A binder for this Nudix hydrolase domain-containing protein from bacteria has to compete with water. The site mixes acidic and basic side chains with a few greasy ones, and any charge that gets buried needs a partner to replace the water it loses.

The target sequence: MTPFKLLTLENQLTDRWLNYYEAVYQNHEHQLIHYHFVSRQADLTVNTLKQPLKAAAVGIFCLNQDASQVLLVKQFRLPLNDYIYGSPAGLIDPGETVEQTIQREIQEETGYQHVTVQQIFKPSYSTPGITDGAITQAICVITDATPGKAHLEAAEALDAVWVDRQTAQSILDHEKVSGRTQLLLWQWINGGLTLPSF

The starting nanobody: QVQLVETGGGSVQAGDSLTLSCAASERNFSKLRMGWYRQVPGKEREPVAALGHSGSYTNYADSVEGRFTISRDNAKNTMYLRMSSLKPEDTAVYYCAARPKGSYIDEGFYWGQGTQVTVSS

The predicted pose of the binder on its target:
């Protein structure tokens, strides 16, 4: 038994990728609750709002082979009017698997060809009080022979940069960071991510 | 904003060839990740072929590999799908899709209006 019964769902404003919905629920006291949220799905209905968890995107936390450096992306975010640090990430194309997305995003953003997926987490919600968006987080290792200067220059051309633990700590202390990247950096800096020996 | 216009659809016989075109309104056409999708009424759109930005990355659905070829002409801002050895099961509406690389926003695919391909047995 759920605490709320969904009565109506209306798409009140459609942008190309974002849809502003009003949901009207009834609680156990028969009171109406009007709640607004945003979805990338333009055709949600009362019958389809509850659906199986499915990621729209992948976050990719990449380490170099000896786990001495992490690949971060410094990206301007329009809703923030500012740069933040995060991990490489991208939308899952229709018909694409999570592993295919990981390989494609790293190749396209950095030019690296040899990415080993260490772990793929179950999908999780980003900001469920505001949106139904979910992502799958992955931890990967780039195993190209050496991230040479040419590879680093390609990553920098996409605002991607390799940082060591000291620089990562400074970023955590002084810069804006996405929530998942913040926690993964904290874990990695403090020795909480264990990778196989190569 | 990216606008996409498909052309080249039509009715053909099994075994024939057909080439679809997708003209894009985009200054950085070579930076688009592009692809072809198709949809049979009552089913979800399915991927047919994909083409990476700037590079020669290509991917094909198993059902069309060896028969279809995706390509682009950056000078004409046009992507192509050359379809050979067409089968009745290739009958569908074909959609061009594109997404800019390195976008500072998380944009979804831009889609064309679609072009009908009908393959008679």
């Amino acid at each position: 038994m759920t605490p709320f019964k969904l009565l109506t769902l209306e798409n009140q404003l459609t942008d190309r990728w974002l849809n502003y919905y009003e949901a009207v629920y009834q609680n156990h006291e028969h009171q109406l609750i009007h709640y607004h949220f945003v979805s990338r799905q333009a055709d949600l209905t009362v019958n389809t709002l509850k659906q199986p968890l499915k990621a729209a995107a992948v976050g990719i936390f990449c380490l170099n082979q000896d786990a001495s450096q992490v690949l971060l992306v410094k990206q301007f975010r329009l809703p923030l009017n500012d740069y933040i640090y995060g991990s490489p990430a991208g939308l899952i194309d229709p018909g694409e698997t999570v592993e295919q997305t990981i390989q494609r995003e790293i190749q396209e953003e950095t030019g690296y060809q040899h990415v080993t997926v260490q772990q793929i987490f179950k999908p999780s919600y980003s900001t469920p009080g505001i949106t139904d968006g979910a992502i799958t987080q992955a931890i990967c290792v780039i195993t190209d022979a050496t991230p040479g200067k040419a590879h680093l220059e390609a990553a920098e051309a996409l605002d991607a940069v390799w940082v060591d633990r000291q620089t990562a700590q400074s970023i955590l202390d002084h810069e804006k960071v996405s929530g998942r990247t913040q926690l993964l950096l904290w874990q990695w800096i403090n020795g909480g991510l264990t990778l196989p020996s190569f | 904003q990216v606008q996409l216009v498909e052309t080249g659809g039509g009715s053909v016989q099994a075994g024939d060839s057909l080439t679809l075109s997708c003209a894009a309104s985009e200054r950085n056409f070579s930076k688009l990740r592009m692809g072809w999708y198709r949809q049979v009424p009552g089913k979800e759109r399915e991927p047919v072929a994909a083409l990476g930005h700037s590079g020669s990355y290509t991917n094909y659905a198993d059902s069309v590999e060896g028969r279809f070829t995706i390509s682009r002409d950056n000078a004409k801002n046009t992507m192509y799908l050359r379809m050979s050895s067409l089968k009745p099961e290739d009958t569908a509406v074909y959609y061009c899709a594109a997404r800019p690389k390195g976008s500072y926003i998380d944009e979804g695919f831009y889609w064309g209006q679609g072009t009908q391909v009908t393959v008679s047995s």

Every structure and change in binding described here comes from computation, not from an experiment. Residues are numbered sequentially along each chain, without an antibody scheme. Each round mutates the best design so far, called the parent sequence.

## Round 1: S56R

What does S56R in CDR2 do? It is predicted to be neutral and is not kept. Neither version has a reliable position on the target, so the added charge has no identifiable partner.

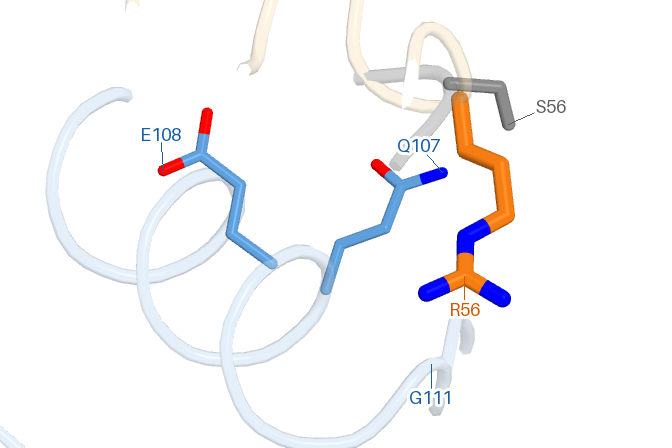
S56R near target Q107, E108 and G111, with the old side chain gray, the new one orange and target residues blue. Each close-up shows one of several predicted models, with close polar atoms joined by dashes; the description keeps to bonds found in a majority of the models.

## Round 2: E107W

How does E107W in CDR3 fare? Computed binding stays about level, and the parent sequence stands. Trading an acid for a large aromatic ring leaves the docking unresolved.

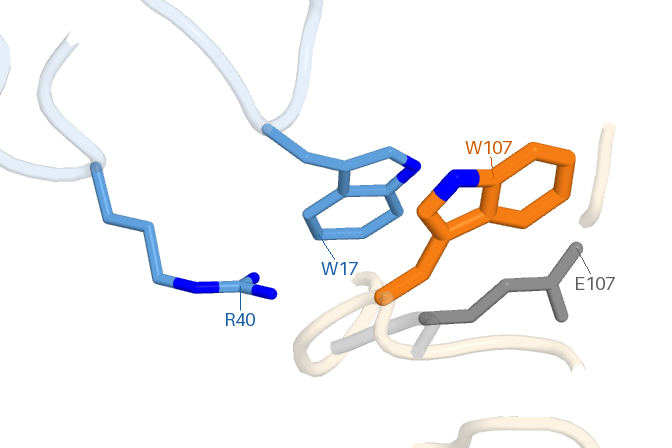
E107W with target W17 and R40.

## Round 3: K101R, I105R, G108Q

What about K101R, I105R and G108Q together? Predicted affinity is essentially unchanged, so none is kept. CDR3 gains positive charge, but the nanobody still finds no definite placement.

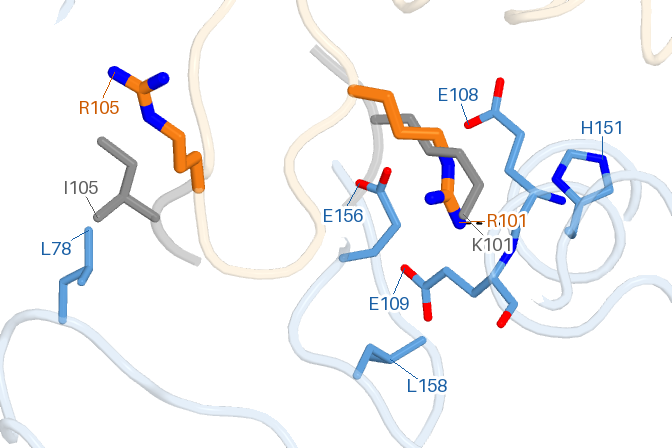
K101R and I105R with target L78, E108, E109 and E156.

## Round 4: G52I

What follows from G52I in CDR2? Computed binding goes down, and glycine stays. A branched side chain may crowd or stiffen the loop, though there are no dependable contacts to confirm it.

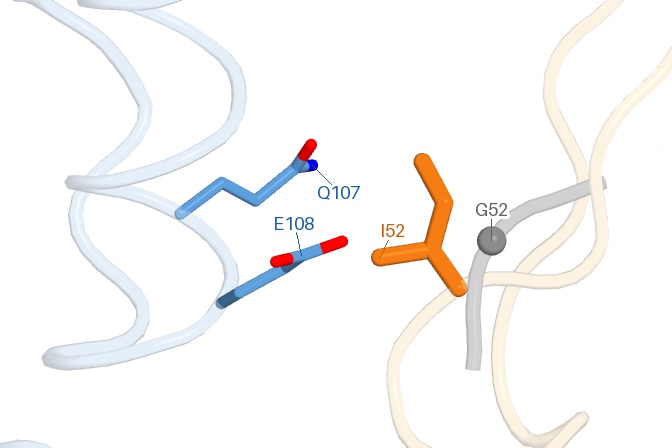
G52I with target Q107 and E108.

## Round 5: R33G, D106F, F109I

How does R33G in CDR1 combine with D106F and F109I in CDR3? The set is predicted to be deleterious and is dropped. It removes charges and relocates an aromatic ring, but with both poses uncertain, the cause is unclear.

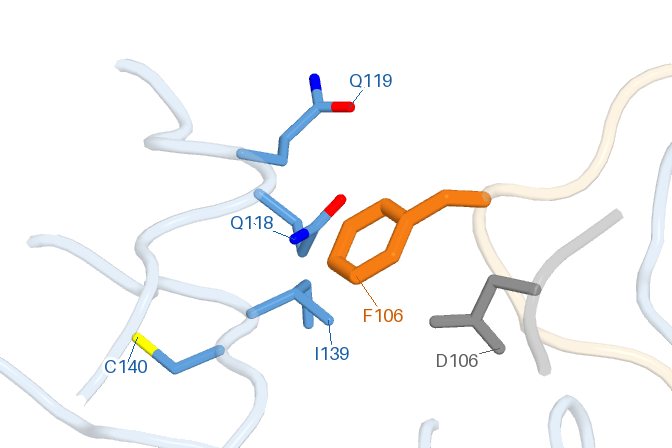
D106F with target Q118, Q119, I139 and C140.

## Round 6: Y104I, G108I, F109R

What do Y104I, G108I and F109I do? By the model, this variant is less likely to bind, and it is set aside. CDR3 gives up aromatic rings and a flexible glycine, but no trustworthy interface shows which matters.

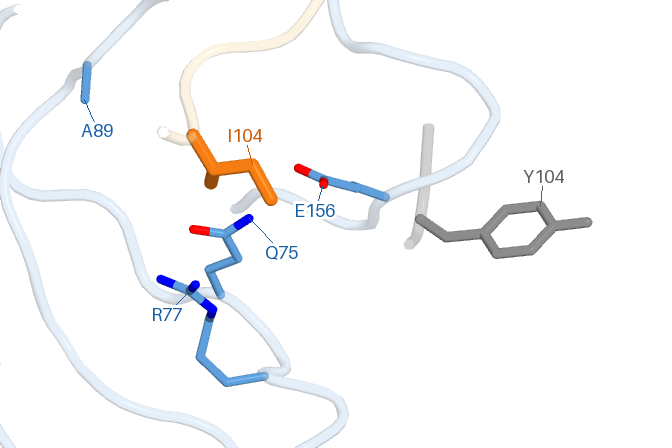
Y104I with target Q75, R77, A89 and E156.

## Round 7: S54T

What comes of S54T in CDR2? Predicted affinity increases, and T54 joins the parent sequence. The nanobody now adopts a defined pose, yet the threonine makes no consistent contact with the target. Its extra methyl group may act indirectly, by shaping the loop.

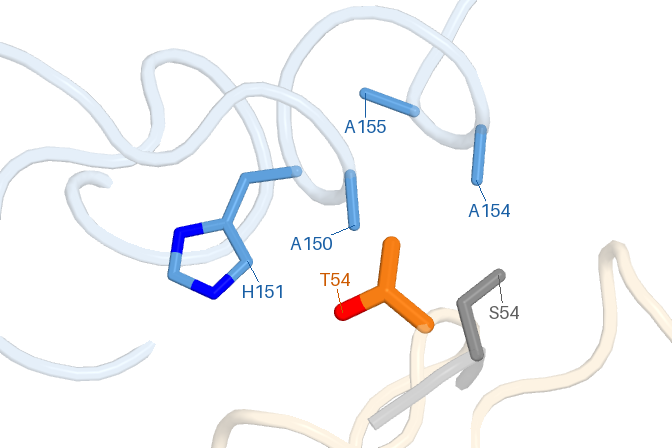
S54T with target A150, H151, A154 and A155.

## Round 8: Y104F

How does CDR3 respond to Y104F? Computed binding goes down, so tyrosine stays. Binder Y104 rests against target F76 and L78, whereas the phenylalanine variant cannot be placed reliably. Since the ring survives, the missing hydroxyl seems responsible, though these contacts do not show why.

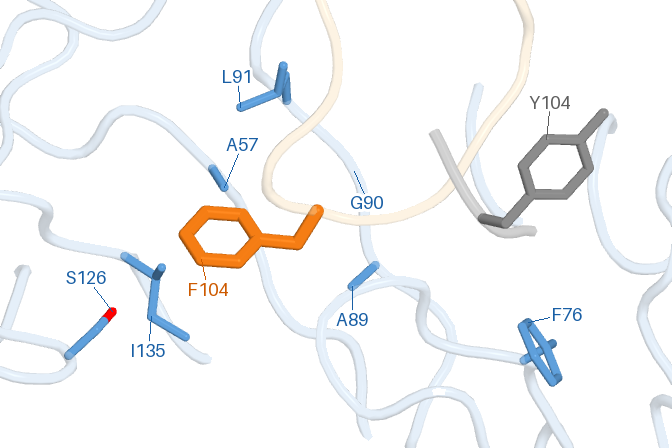
Y104F with target F76, A89, G90 and L91.

## Round 9: R99P

And R99P, in the same loop? It is predicted to be deleterious and is discarded. Binder R99 lies against target L91 and forms a salt bridge with D93, despite the nearby positive charge of target R104. With proline the pose becomes uncertain, plausibly because that pairing is gone and the backbone is constrained.

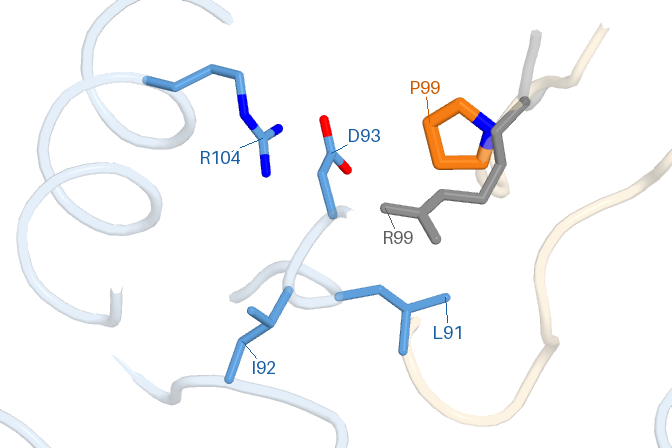
R99P with target L91, D93 and R104.

## Round 10: K101R, G102R, S103N

What happens with K101R, G102R and S103N? Predicted affinity decreases, and the parent sequence stands. Beforehand, binder K101 pairs with target E105 and E109, while binder G102 grazes target Q75 and binder S103 makes a backbone hydrogen bond to it. The variant has no settled pose. Crowding is possible, but no single mutation can be blamed.

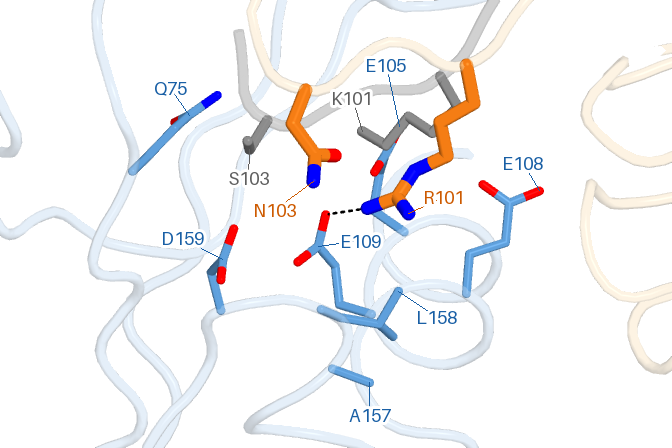
K101R and S103N with target Q75, E105 and E109.

## Round 11: S56R

What does S56R do with T54 present? Computed binding goes up sharply, and the mutation is kept. Serine has no steady partner, but arginine hydrogen-bonds to the backbone of target Q107 and E108 and leans on G111. Binder H53 and T54 also gain hydrogen bonds to target E108.

Elsewhere, binder R33 loses its salt bridge to target E108, binder Y104 leaves target F76, and binder R99 escapes the like charge of target R104. The same mutation is neutral in round 1, which suggests that T54 prepares the loop to use it.

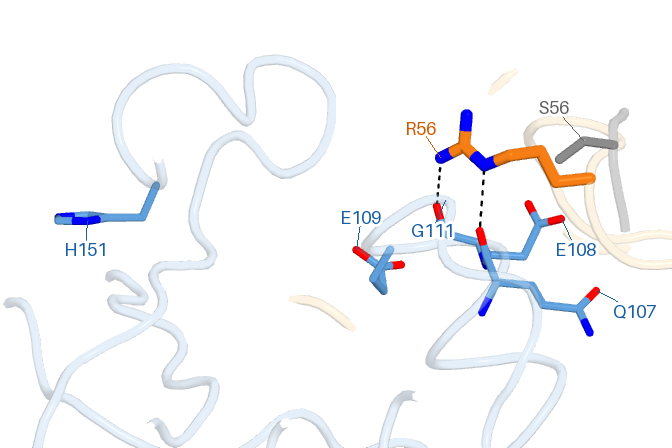
S56R with target Q107, E108, E109 and G111.

## Round 12: P100W, G102R, S103G

How do P100W, G102R and S103G fare? They are predicted to be strongly beneficial, and all carry forward. Where glycine has no lasting contact, binder R102 hydrogen-bonds to the backbone of target S87 and sits against A89, although target R77 puts a like charge nearby.

Binder W100, like the proline, has no steady partner, and position 103 still only brushes the target. Binder E107 gains a salt bridge to target R40 and packing against L91. The glycine may help the loop rearrange, but the credit belongs to the set.

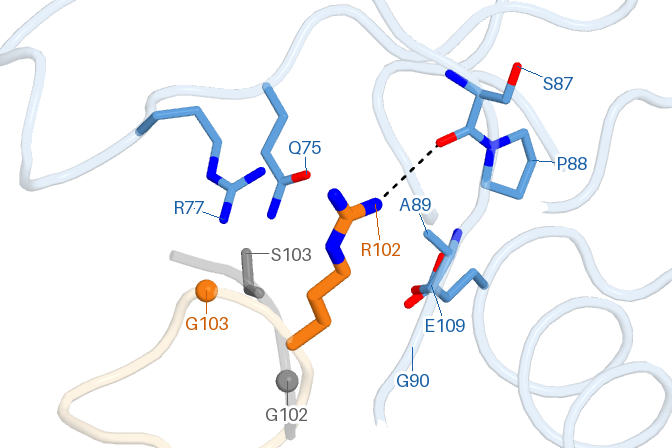
G102R and S103G with target Q75, R77, S87 and A89.

## Round 13: T54S, R56S, G103S

What is the effect of T54S, R56S and G103S? Predicted affinity decreases steeply, and the serines are rejected. In the parent sequence, binder T54 and R56 hold target E108, while binder G103 skims target Q75 and L78. The variant loses its defined pose, perhaps because CDR2 loosens while CDR3 becomes less flexible.

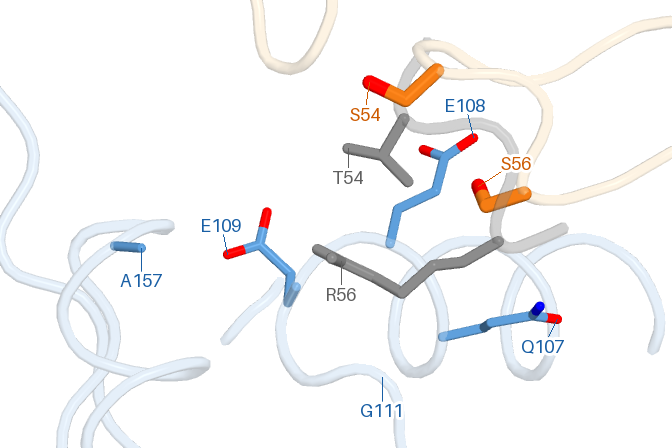
T54S and R56S with target Q107, E108 and G111.

## Round 14: H53A, T54S, R56S

What if H53A accompanies T54S and R56S? The model makes this design less likely to bind, and it is not kept. Binder A53 retains only backbone hydrogen bonding to target E108, and binder S54 keeps its hydrogen bonds but loses its packing. Binder S56 makes a backbone hydrogen bond to target Q107, giving up E108 and G111. Binder Y57 also leaves target Q103.

The milder decline than in round 13 hints that binder G103 matters in the remodelled CDR3, though no variant isolates it.

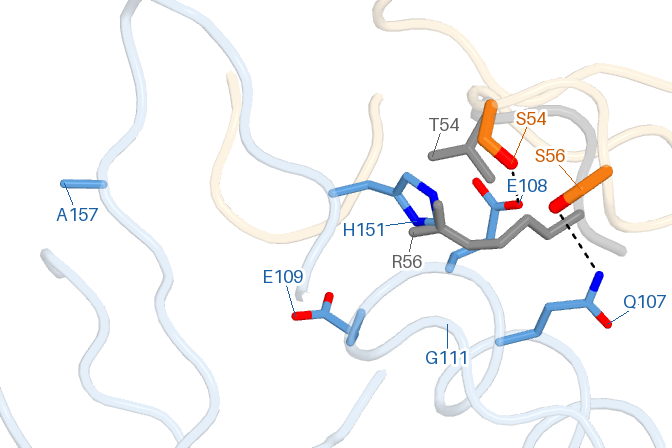
T54S and R56S with target Q107, E108, G111 and H151.

## Round 15: R56D, Y57E, R99Y

Where do R56D, Y57E and R99Y lead? Computed binding goes down heavily, leaving the parent sequence in place. There, binder R56 grips the target backbone, binder Y57 spreads across target Q103, R104, Q107 and E108, and binder R99 pairs with target D93. The variant docks unreliably. Its new acids may be repelled by target E108 and E109, and tyrosine cannot replace a salt bridge.

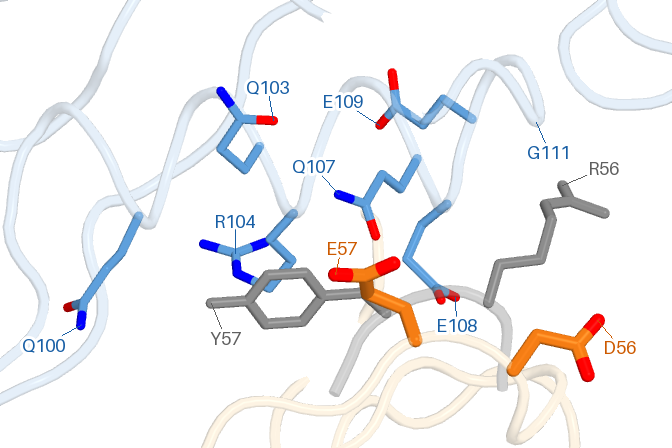
R56D and Y57E with target Q103, R104, Q107 and E108.

## Round 16: R33L

What does R33L do in CDR1? It is predicted to be severely deleterious, so arginine stays. Binder R33 forms salt bridges with target D93 and E105 while lying against the similarly charged R104. Leucine leaves the pose unresolved, suggesting that pairing with those acids outweighs the repulsion.

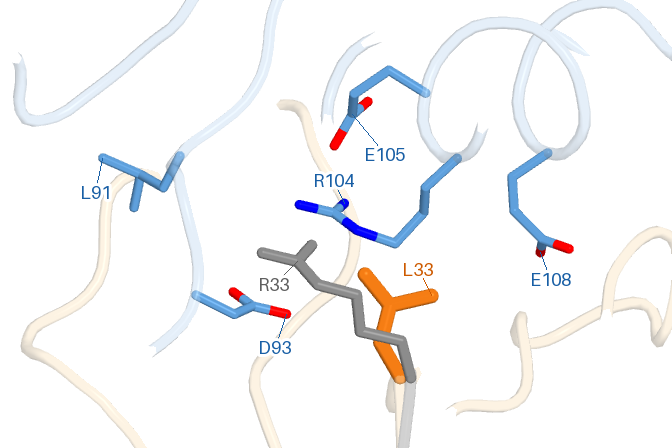
R33L with target D93, R104 and E105.

## What the target wants

The best design carries S54T, S56R, P100W, G102R and S103G. It has a confidently modelled interface and far higher predicted affinity than the start.

Its sequence: QVQLVETGGGSVQAGDSLTLSCAASERNFSKLRMGWYRQVPGKEREPVAALGHTGRYTNYADSVEGRFTISRDNAKNTMYLRMSSLKPEDTAVYYCAARWKRGYIDEGFYWGQGTQVTVSS

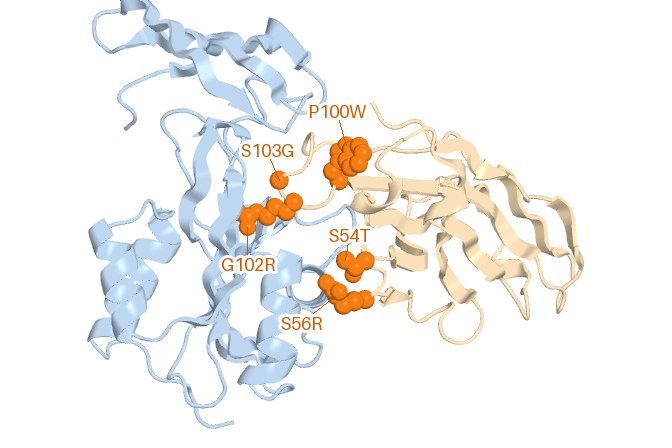
The final complex, with the target pale blue, the binder pale orange and side chains that differ from the start as orange spheres.

The predictions favor arginines at binder positions 33 and 99, facing the acidic patch around target D93. In CDR2 they favor threonine at 54 together with arginine at 56, flanked by a hydrogen-bonding H53 and an aromatic Y57, all gathered around target E108 near the end of a helix.

In CDR3 they favor W100, R102 and G103 as a set, with tyrosine over phenylalanine at 104. Charge is best matched locally, as the acidic binder E107 shows by pairing with target R40. The changes to avoid, by the model, are removing the charge at binder 33 or 99, placing isoleucine at 52, shrinking 54 and 56 together and, probably, putting acids at 56 and 57.